# Designing a minibinder against a beta/gamma crystallin domain

An exposed beta-strand edge offers backbone hydrogen bonds, but water can satisfy these too, so a binder must also suit the surrounding side chains. Here they mix aromatic rings, methionines and charged groups. The target is a beta/gamma crystallin 'Greek key' domain-containing protein from Clupeocephala, and the binder is a 68-residue miniprotein.

Target sequence: RIMGKIIFYEDRNFQGRFYETSSDCAELTSFLSRCHSCRVESGCFMVYDRPNYMGNQYFIRRGEYADYMSMMGMSDCIRSCRMIPMYRGSYRMRIYERENFGGQMHECMDDCDSFMDRYRMSNCMSCHVMDGHWLMYEQPHYKGRMMYLRPGEYRNFRDMGYGGTKFMSMRRIMDSYH

Starting binder: MKVVDIEKITLEELLELVAEGEPFIVYRILAGDENGKHDMEIEQVTPGSPNLEYALRELEEIEARRRQ

The predicted pose of the binder on its target:
Amino acid sequence: RIMGKIIFYEDRNFQGRFYETSSDCAELTSFLSRCHSCRVESGCFMVYDRPNYMGNQYFIRRGEYADYMSMMGMSDCIRSCRMIPMYRGSYRMRIYERENFGGQMHECMDDCDSFMDRYRMSNCMSCHVMDGHWLMYEQPHYKGRMMYLRPGEYRNFRDMGYGGTKFMSMRRIMDSYH
Amino acid sequence: MKVVDIEKITLEELLELVAEGEPFIVYRILAGDENGKHDMEIEQVTPGSPNLEYALRELEEIEARRRQ
């Protein structure tokens, strides 16, 4: 896999001091007091307008964002981010109807625009991501709140800030070749 | 630079933007509430870039739902 890389700049149009990272960042103000432009050089990033991966979230692909606050209608600067590496390989996860891997289960290797329509499954409240990186959505057809999932076990989604949220669609984060 | 909501354009309009040759921003708003919380997906499309493929795939899914 190839690590994601993002460069944050103090001022618009890639001006001022900058901070570069290829990892998660829980508090960007530890490195820059403000951030008004950024470049995603590789991979993807989930960026947040509050520290600790909270607040509004924005999935951004490779590109140059010279004035992202204006472009995205943001009131506050990016304050935290999660790195999403470029991934080449198989995609595999198990989704479960209830918390703690309970209830109906389905093993998935492809996108699903509706758990109900395709799997007769009302929702997902826990999952095991074996391979790949994924976005899971609160509503069918990739709508509602989204949640980034890397490989691992998720007995519930409360620690990620999704307490009580039920998920109903998902798709793979597909690799972007450069 | 133009910024477009992919839920509000047609395939023809997307291809016209590509034909103009300049980079543009495509976004999709996934959620918002009265407290201003939003989830969005955003990408810069440059002619010939992989992000164009993602935008085209997304728009195909959107148009398929419009036909339902």

Every structure and outcome here comes from computational prediction, and none has been confirmed by experiment.

The binder's third strand pairs with the target backbone at Gln57, Phe59 and Arg61. Its second strand lies against target Tyr142 to Met146, and its second helix passes target Arg61 and Arg171. All replacements are in the binder, and each candidate is built from and compared with the running best, initially the starting design.

## Arg28His, Ile29Glu, Leu30Gly and Tyr54Asn

Binder Arg28 and Ile29 hydrogen-bond with target Tyr142 and Lys143, respectively. Leu30 pairs with target Gly144 and rests against Tyr137 and Met146, while Tyr54 lies on target Arg61 and bonds to the Met174 and Ser176 backbone.

The candidate ranks worse and is dropped. Asn54 hydrogen-bonds to target Arg61, but His28 only leans on Tyr142, Glu29 has no lasting contact and Gly30 merely grazes Gly144. A loosened second strand is a plausible cause.

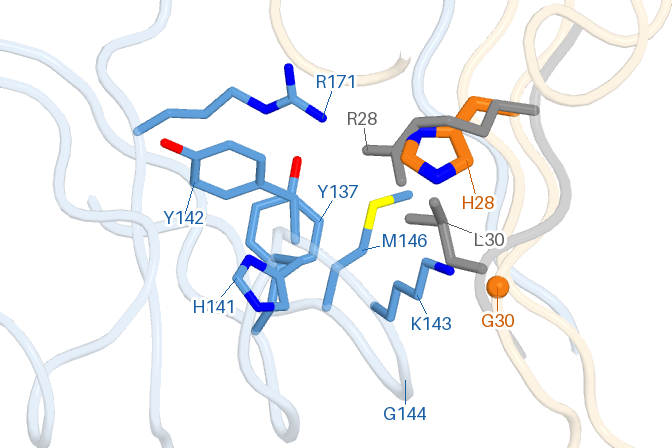
Arg28His and Leu30Gly near target Tyr137, Tyr142, Gly144 and Met146, with old side chains gray, new ones orange and target residues blue. In every panel, a dashed line is a polar contact in that particular model; some don't hold up in repeat predictions, and the text doesn't count them.

## Gln44Lys, Tyr54Met, Glu58Pro and Glu61His

Binder Gln44 hydrogen-bonds with target Glu64 and Tyr65, and Tyr54 covers target Arg61. Glu58 forms a salt bridge with target Arg171, and Glu61 sits near the like-charged target Asp111.

Predicted affinity is far lower, and the running best stands. No reliable pose emerges, so the cause is uncertain, although proline could both disrupt the helix and remove its salt bridge.

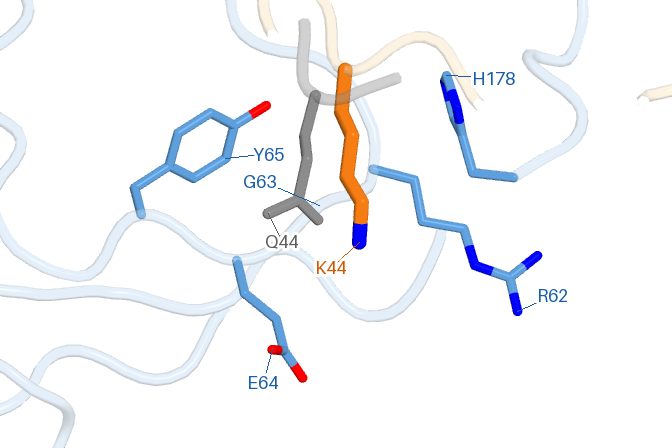
Gln44Lys beside target Gly63, Glu64 and Tyr65.

## Asp39Leu and Ile42Glu

Binder Asp39 hydrogen-bonds to target Gln57 and the Met146 backbone. Ile42 nestles among target Tyr58, Ile60 and Met72.

This is a much poorer predicted binder and is discarded. It cannot be placed with confidence. The pair puts a hydrocarbon where hydrogen bonds were and a charge in a greasy patch, and either could be costly.

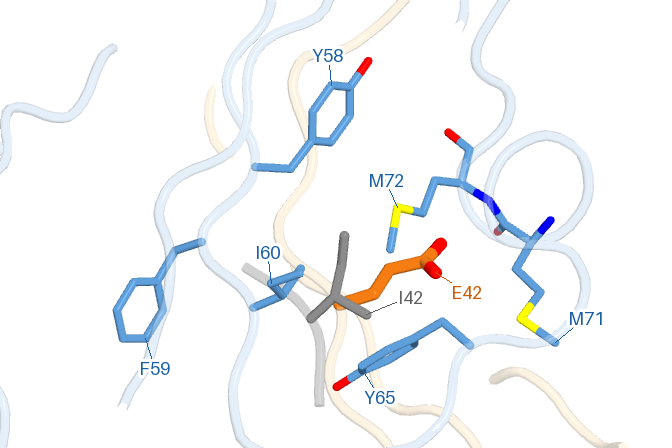
Ile42Glu, overlaid on the earlier design's pose, among target Tyr58, Ile60 and Met72.

## Glu43Met and Glu58Asp

Binder Glu43 forms a salt bridge with target Arg61, and Glu58 forms one with target Arg171.

The candidate is predicted to bind more tightly and becomes the running best. Met43 lies against Arg61, Asp58 keeps its bridge, and binder Arg57 now touches Arg171. Flexible, nonpolar methionine may suit the aliphatic stem of Arg61 well enough to replace an exposed ion pair, though the shorter acid could also contribute.

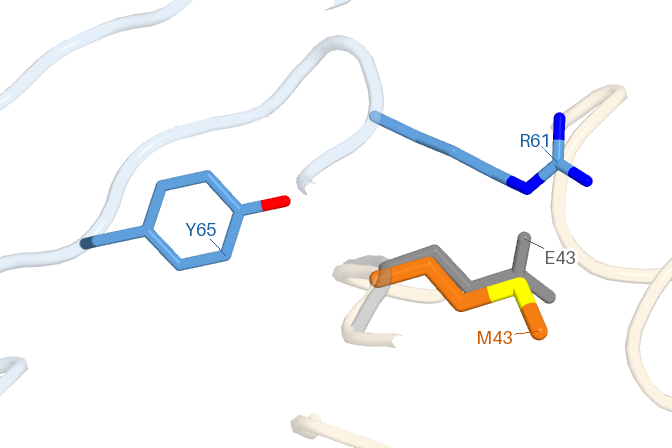
Glu43Met with target Arg61 and Tyr65.

## Leu15Arg and Asn51Leu

Binder Leu15 has no regular contact with the target. Asn51 touches target Arg61 and hydrogen-bonds to the Arg62 backbone.

Predicted affinity is lower, so neither replacement is kept. Leu51 still touches Arg61 but cannot make the hydrogen bond, and binder Gln44 loses contacts with target Glu64 and Tyr65. Asparagine may steady this end of the interface, while Arg15, still clear of the target, could affect the binder's fold.

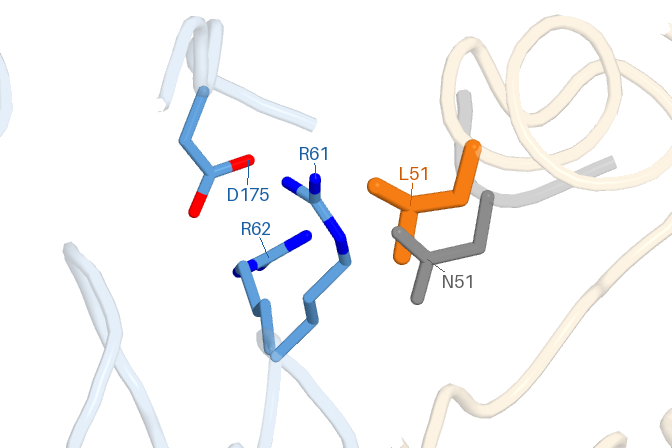
Asn51Leu near target Arg61, Arg62 and Asp175.

## Leu30Met, Asp39Asn, Ile42Leu and Tyr54Ala

Binder Leu30 touches target Tyr137 and Met146, Asp39 bonds with target Gln57 and Met146, Ile42 fills the patch at target Tyr58, Ile60 and Met72, and Tyr54 rests on target Arg61 and Asp175.

The candidate ranks far worse and is set aside. Asn39 and Leu42 keep much the same partners, Met30 trades target Met146 for Tyr142, and Ala54 touches only target Tyr177. Losing the ring over Arg61, or the charge beside target Arg145, may account for the drop.

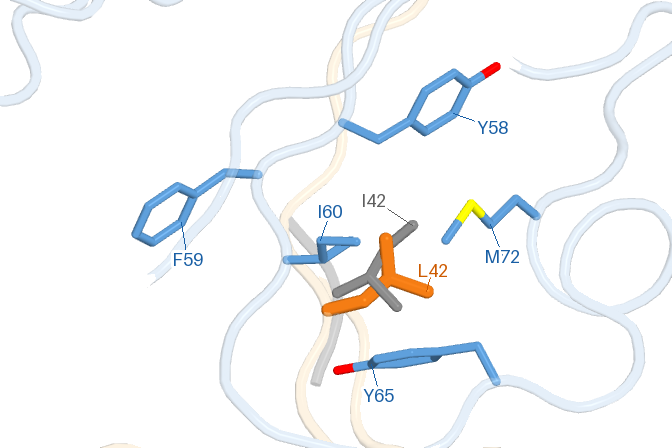
Ile42Leu with target Tyr58, Ile60, Tyr65 and Met72.

## Met40Asp, Ile42Leu, Pro50Thr and Arg65Thr

Binder Met40 lies on target Tyr58, next to Ile42 in its hydrophobic patch. Pro50 touches target His178, and Arg65 touches target His141.

This is expected to be a weaker binder, leaving the running best unchanged. Strand pairing survives, Leu42 also reaches target Tyr65, and Thr50 keeps His178, while Thr65 hardly reaches His141. Asp40 puts a charge against target Tyr58 and Met72, which probably costs favorable hydration.

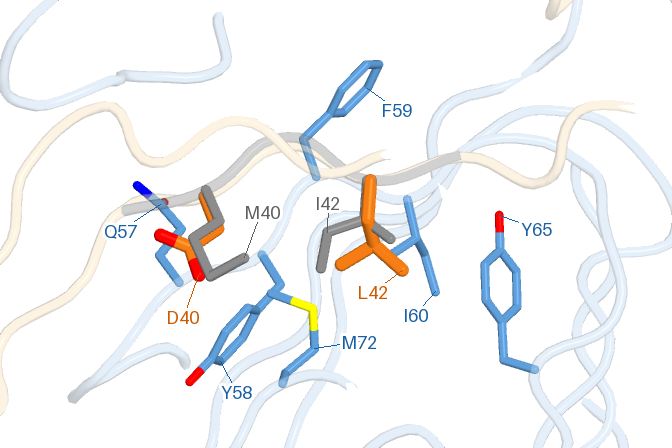
Ile42Leu and Met40Asp beside target Tyr58, Ile60, Tyr65 and Met72.

## Leu30His and Met40Trp

Binder Leu30 pairs with target Gly144 and touches Tyr137 and Met146. Met40 pairs with target Gln57 and Phe59, its side chain on Tyr58.

Predicted affinity is essentially unchanged, and the running best is retained. Trp40 keeps its pairing and extends to target Met72, whereas His30 stays by Tyr137 but loses its backbone bond and the Met146 contact. The effects may cancel, or both may be small.

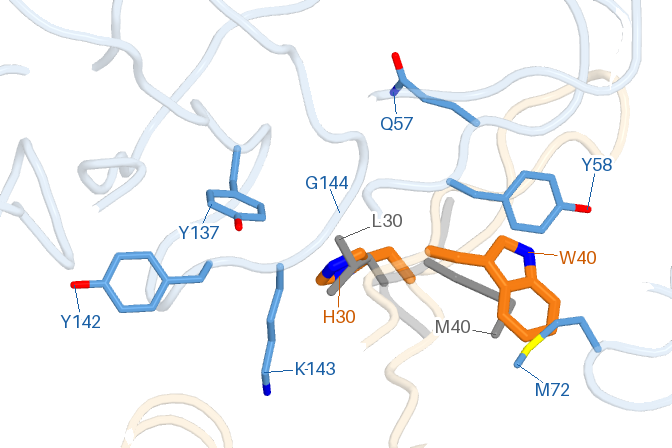
Met40Trp and Leu30His with target Tyr58, Met72, Tyr137 and Gly144.

## Val3Met, Glu7Met, Glu41Arg and Arg65Gln

Binder Val3 touches target Met71, Glu7 forms a salt bridge with target Lys143, and Arg65 meets target His141. Glu41 lies against target Phe59, Tyr137 and Met146, hydrogen-bonding to the tyrosine.

The candidate is predicted to bind far more weakly and is rejected. With no trustworthy pose, one can only suspect that Arg41 is ill suited to a spot near target Arg61 and Arg171.

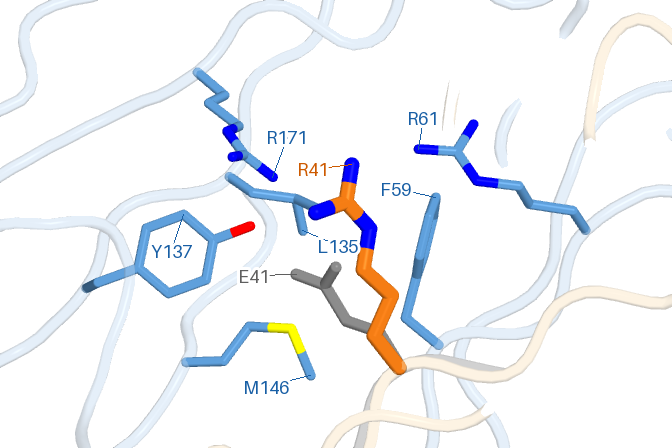
Glu41Arg, superimposed on the earlier design's pose, near target Phe59, Arg61, Tyr137 and Arg171.

## Lys37Arg and His38Arg

The backbone of binder Lys37 hydrogen-bonds to target Asn56, and that of His38 pairs with target Gln57.

Predicted affinity is higher, making this the running best. Arg37 settles against target Gly55 and Arg145 despite the like charge. Arg38 keeps the pairing, contacts Asn56 and hydrogen-bonds to the backbone of target Met72 and Gly73. Arginine's reach and hydrogen-bond donors probably secure this end of the strand, though the two contributions cannot be separated.

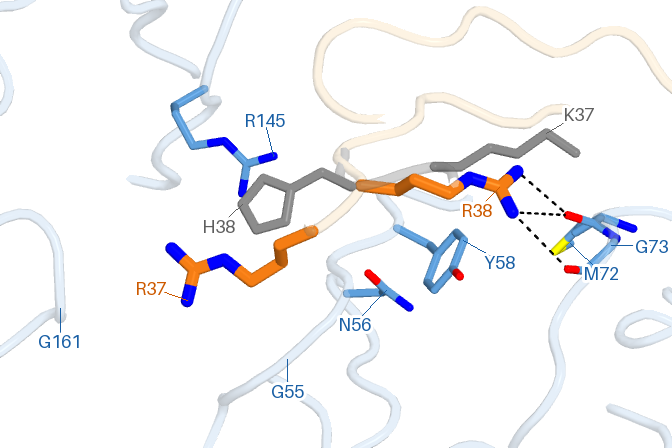
His38Arg and Lys37Arg among target Gly55, Asn56, Met72, Gly73 and Arg145.

## Arg38Tyr and Met43Lys

Binder Arg38 reaches the backbone of target Met72 and Gly73, and Met43 rests on target Arg61.

The result is a poorer predicted binder and is not carried forward. Tyr38 preserves strand pairing but loses the bonds to Met72 and Gly73, while Lys43 brings a positive charge next to Arg61. Either could explain the decline.

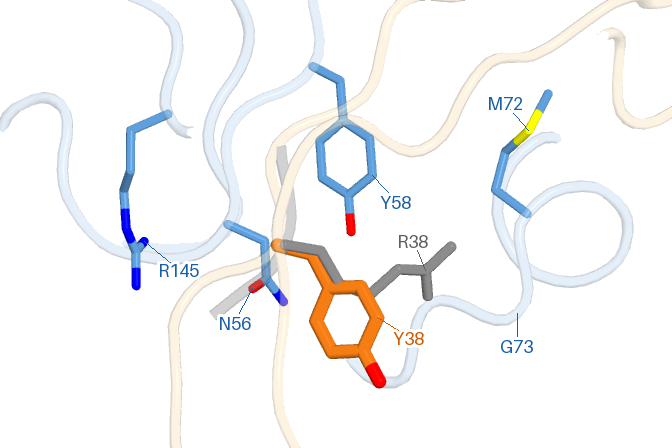
Arg38Tyr near target Asn56, Tyr58, Met72 and Gly73.

## Ile29Leu, Asp33Glu, Glu41Tyr and Pro50Glu

In the running best, binder Ile29, Asp33 and Pro50 make no persistent target contacts. Glu41 touches target Phe59, Tyr137 and Met146, with a hydrogen bond to Tyr137.

The candidate ranks better and takes over as the running best. Leu29 remains uninvolved, Glu33 brushes target Asn56, and Tyr41 touches only target Phe59. Glu50 hydrogen-bonds to target Ser176 and lies against Asp175 and His178. This new hold on the target's tail may outweigh repulsion from Asp175, and aromatic contact at Tyr41 may also help.

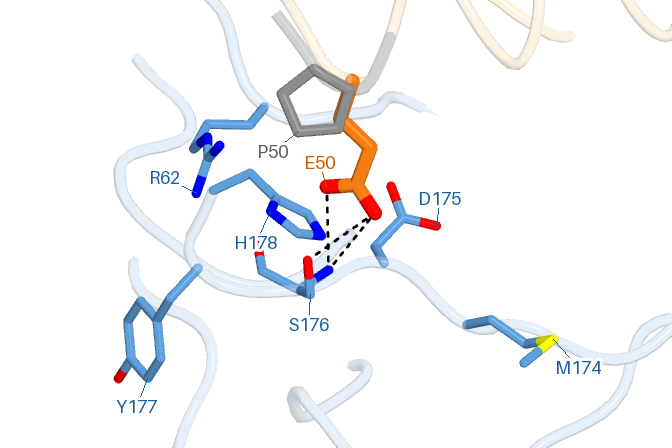
Pro50Glu beside target Asp175, Ser176 and His178.

## Met40Gln and Arg65Gln

Binder Met40 lies on target Tyr58, and Arg65 now hydrogen-bonds to target His141.

Predicted affinity is lower, and both replacements are dropped. The glutamines touch the same partners, but the His141 hydrogen bond disappears, as does one from binder Arg38 to target Tyr58. As with aspartate, a small polar group at binder position 40 may suit this hydrophobic surface poorly.

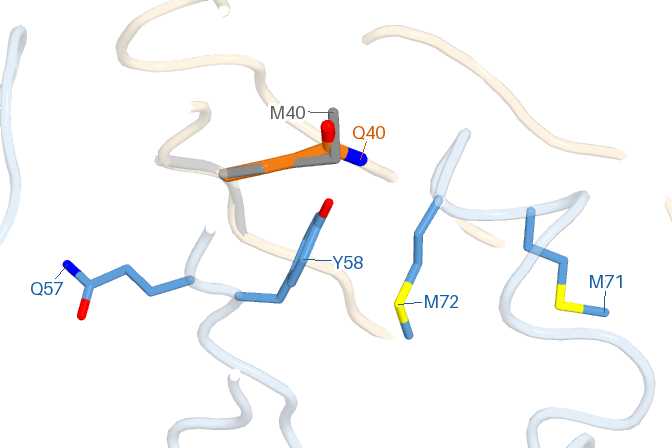
Met40Gln near target Gln57, Tyr58 and Met72.

## Ala31Ile and Met43Phe

Binder Ala31 sits against target Gly144 and Arg145, and Met43 against target Arg61.

This is expected to be a much weaker binder and is discarded. The pose shifts, neither new side chain holds a contact, and binder Ile42 loses its backbone pairing with Arg61. Branched isoleucine or rigid phenylalanine may not fit where the smaller or more flexible original did.

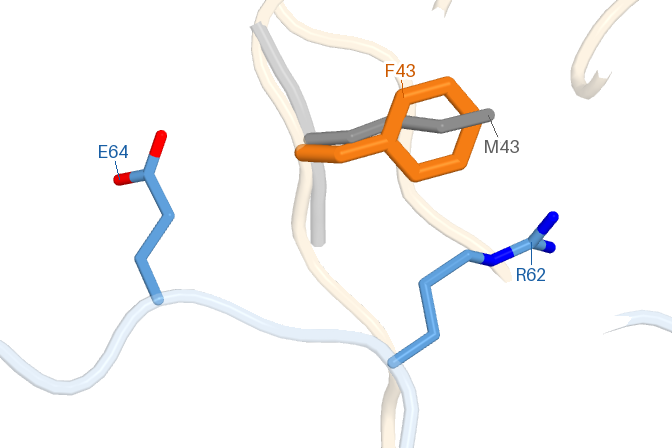
Met43Phe with target Arg62 and Glu64, the earlier binder overlaid on the new pose.

## Arg38Gln and Asn51Gly

Binder Arg38 hydrogen-bonds to target Tyr58 and the Met72 backbone, and Asn51 to the backbone of target Arg62.

The candidate ranks far worse, so the running best holds. Gln38 retains strand pairing but neither side-chain bond, and Gly51 scarcely meets target Arg61. Both positions probably lose polar anchors, and glycine may also destabilize the helix.

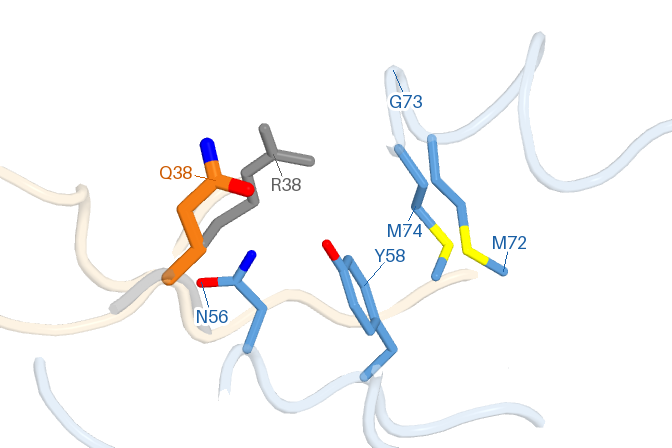
Arg38Gln near target Asn56, Tyr58 and Met72.

## Arg37Lys, Glu50Gln, Asp58Asn and Glu61Ala

Binder Arg37 touches target Gly55 and Arg145 and hydrogen-bonds to Tyr162. Glu50 bonds to target Ser176, while Asp58 and Glu61 both form salt bridges with target Arg171.

Predicted affinity is far lower, and the candidate is abandoned. Lys37 loses Tyr162, Gln50 merely touches Ser176, Asn58 keeps a neutral hydrogen bond to Arg171, and Ala61 loses contact. Removing the acids around Arg171 is a likely contributor.

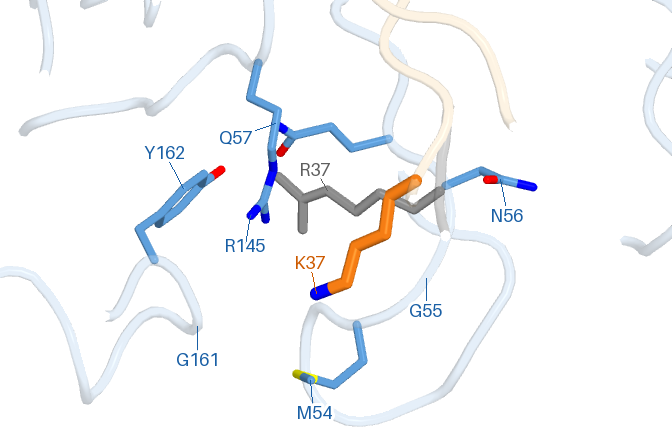
Arg37Lys with target Gly55, Arg145 and Tyr162.

## Arg37Gly and Met43Ser

Binder Arg37 spans target Gly55, Arg145 and Tyr162, and Met43 covers target Arg61.

The candidate is predicted to bind much more weakly and is not kept. Gly37 only skims target Asn56 and Arg145. Ser43 hydrogen-bonds to Arg61, but this apparently cannot offset the surface lost with two long side chains.

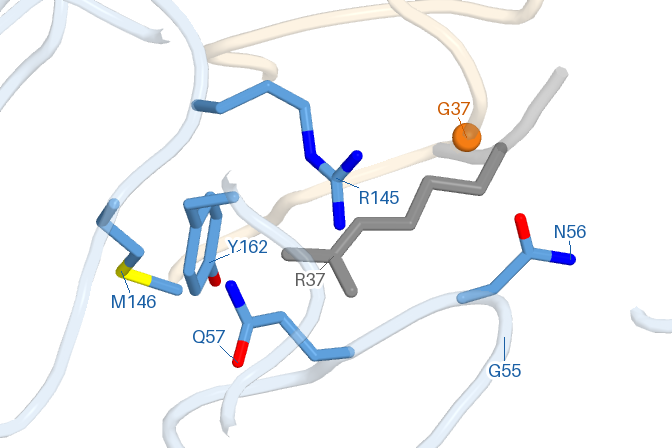
Arg37Gly near target Gly55, Asn56, Arg145 and Tyr162.

## The resulting design

The overall best carries Ile29Leu, Asp33Glu, Lys37Arg, His38Arg, Glu41Tyr, Glu43Met, Pro50Glu and Glu58Asp. It ranks far better than the starting design, and its interface is predicted with confidence.

Final binder: MKVVDIEKITLEELLELVAEGEPFIVYRLLAGEENGRRDMYIMQVTPGSENLEYALRDLEEIEARRRQ

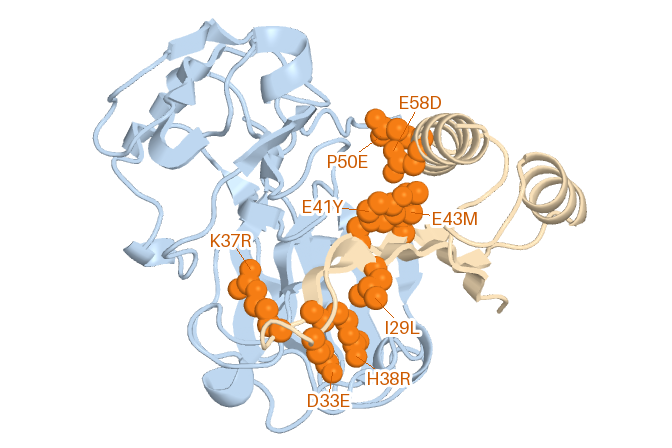
The whole final complex, with the target pale blue, the binder pale orange and side chains that differ from the start as orange spheres.

## What this target wants from a binder

Because replacements always come in groups, preferences at single positions remain inferences. The predictions favor a strand that pairs with target Gln57, Phe59 and Arg61 through binder positions 38, 40 and 42. At its start, they favor Arg37 reaching target Tyr162, Arg38 reaching target Tyr58 and Met72, and Asp39 beside target Arg145. Along it, they favor nonpolar bulk at 40, isoleucine at 42 and flexible methionine at 43, with tyrosine accepted at 41. On the neighboring strand, Leu30 and a small Ala31 suit the surface around target Gly144.

On the binder's helix, the predictions favor Glu50 bonding to target Ser176, Asn51 bonding to the target Arg62 backbone, Tyr54 over target Arg61, and acids at 58 and 61 facing target Arg171. They disfavor charges in the target's Tyr58 and Met72 patch, added positive charge near target Arg61, bulk at binder position 31, proline or glycine within the helix, and shortening the arginines at 37 and 38.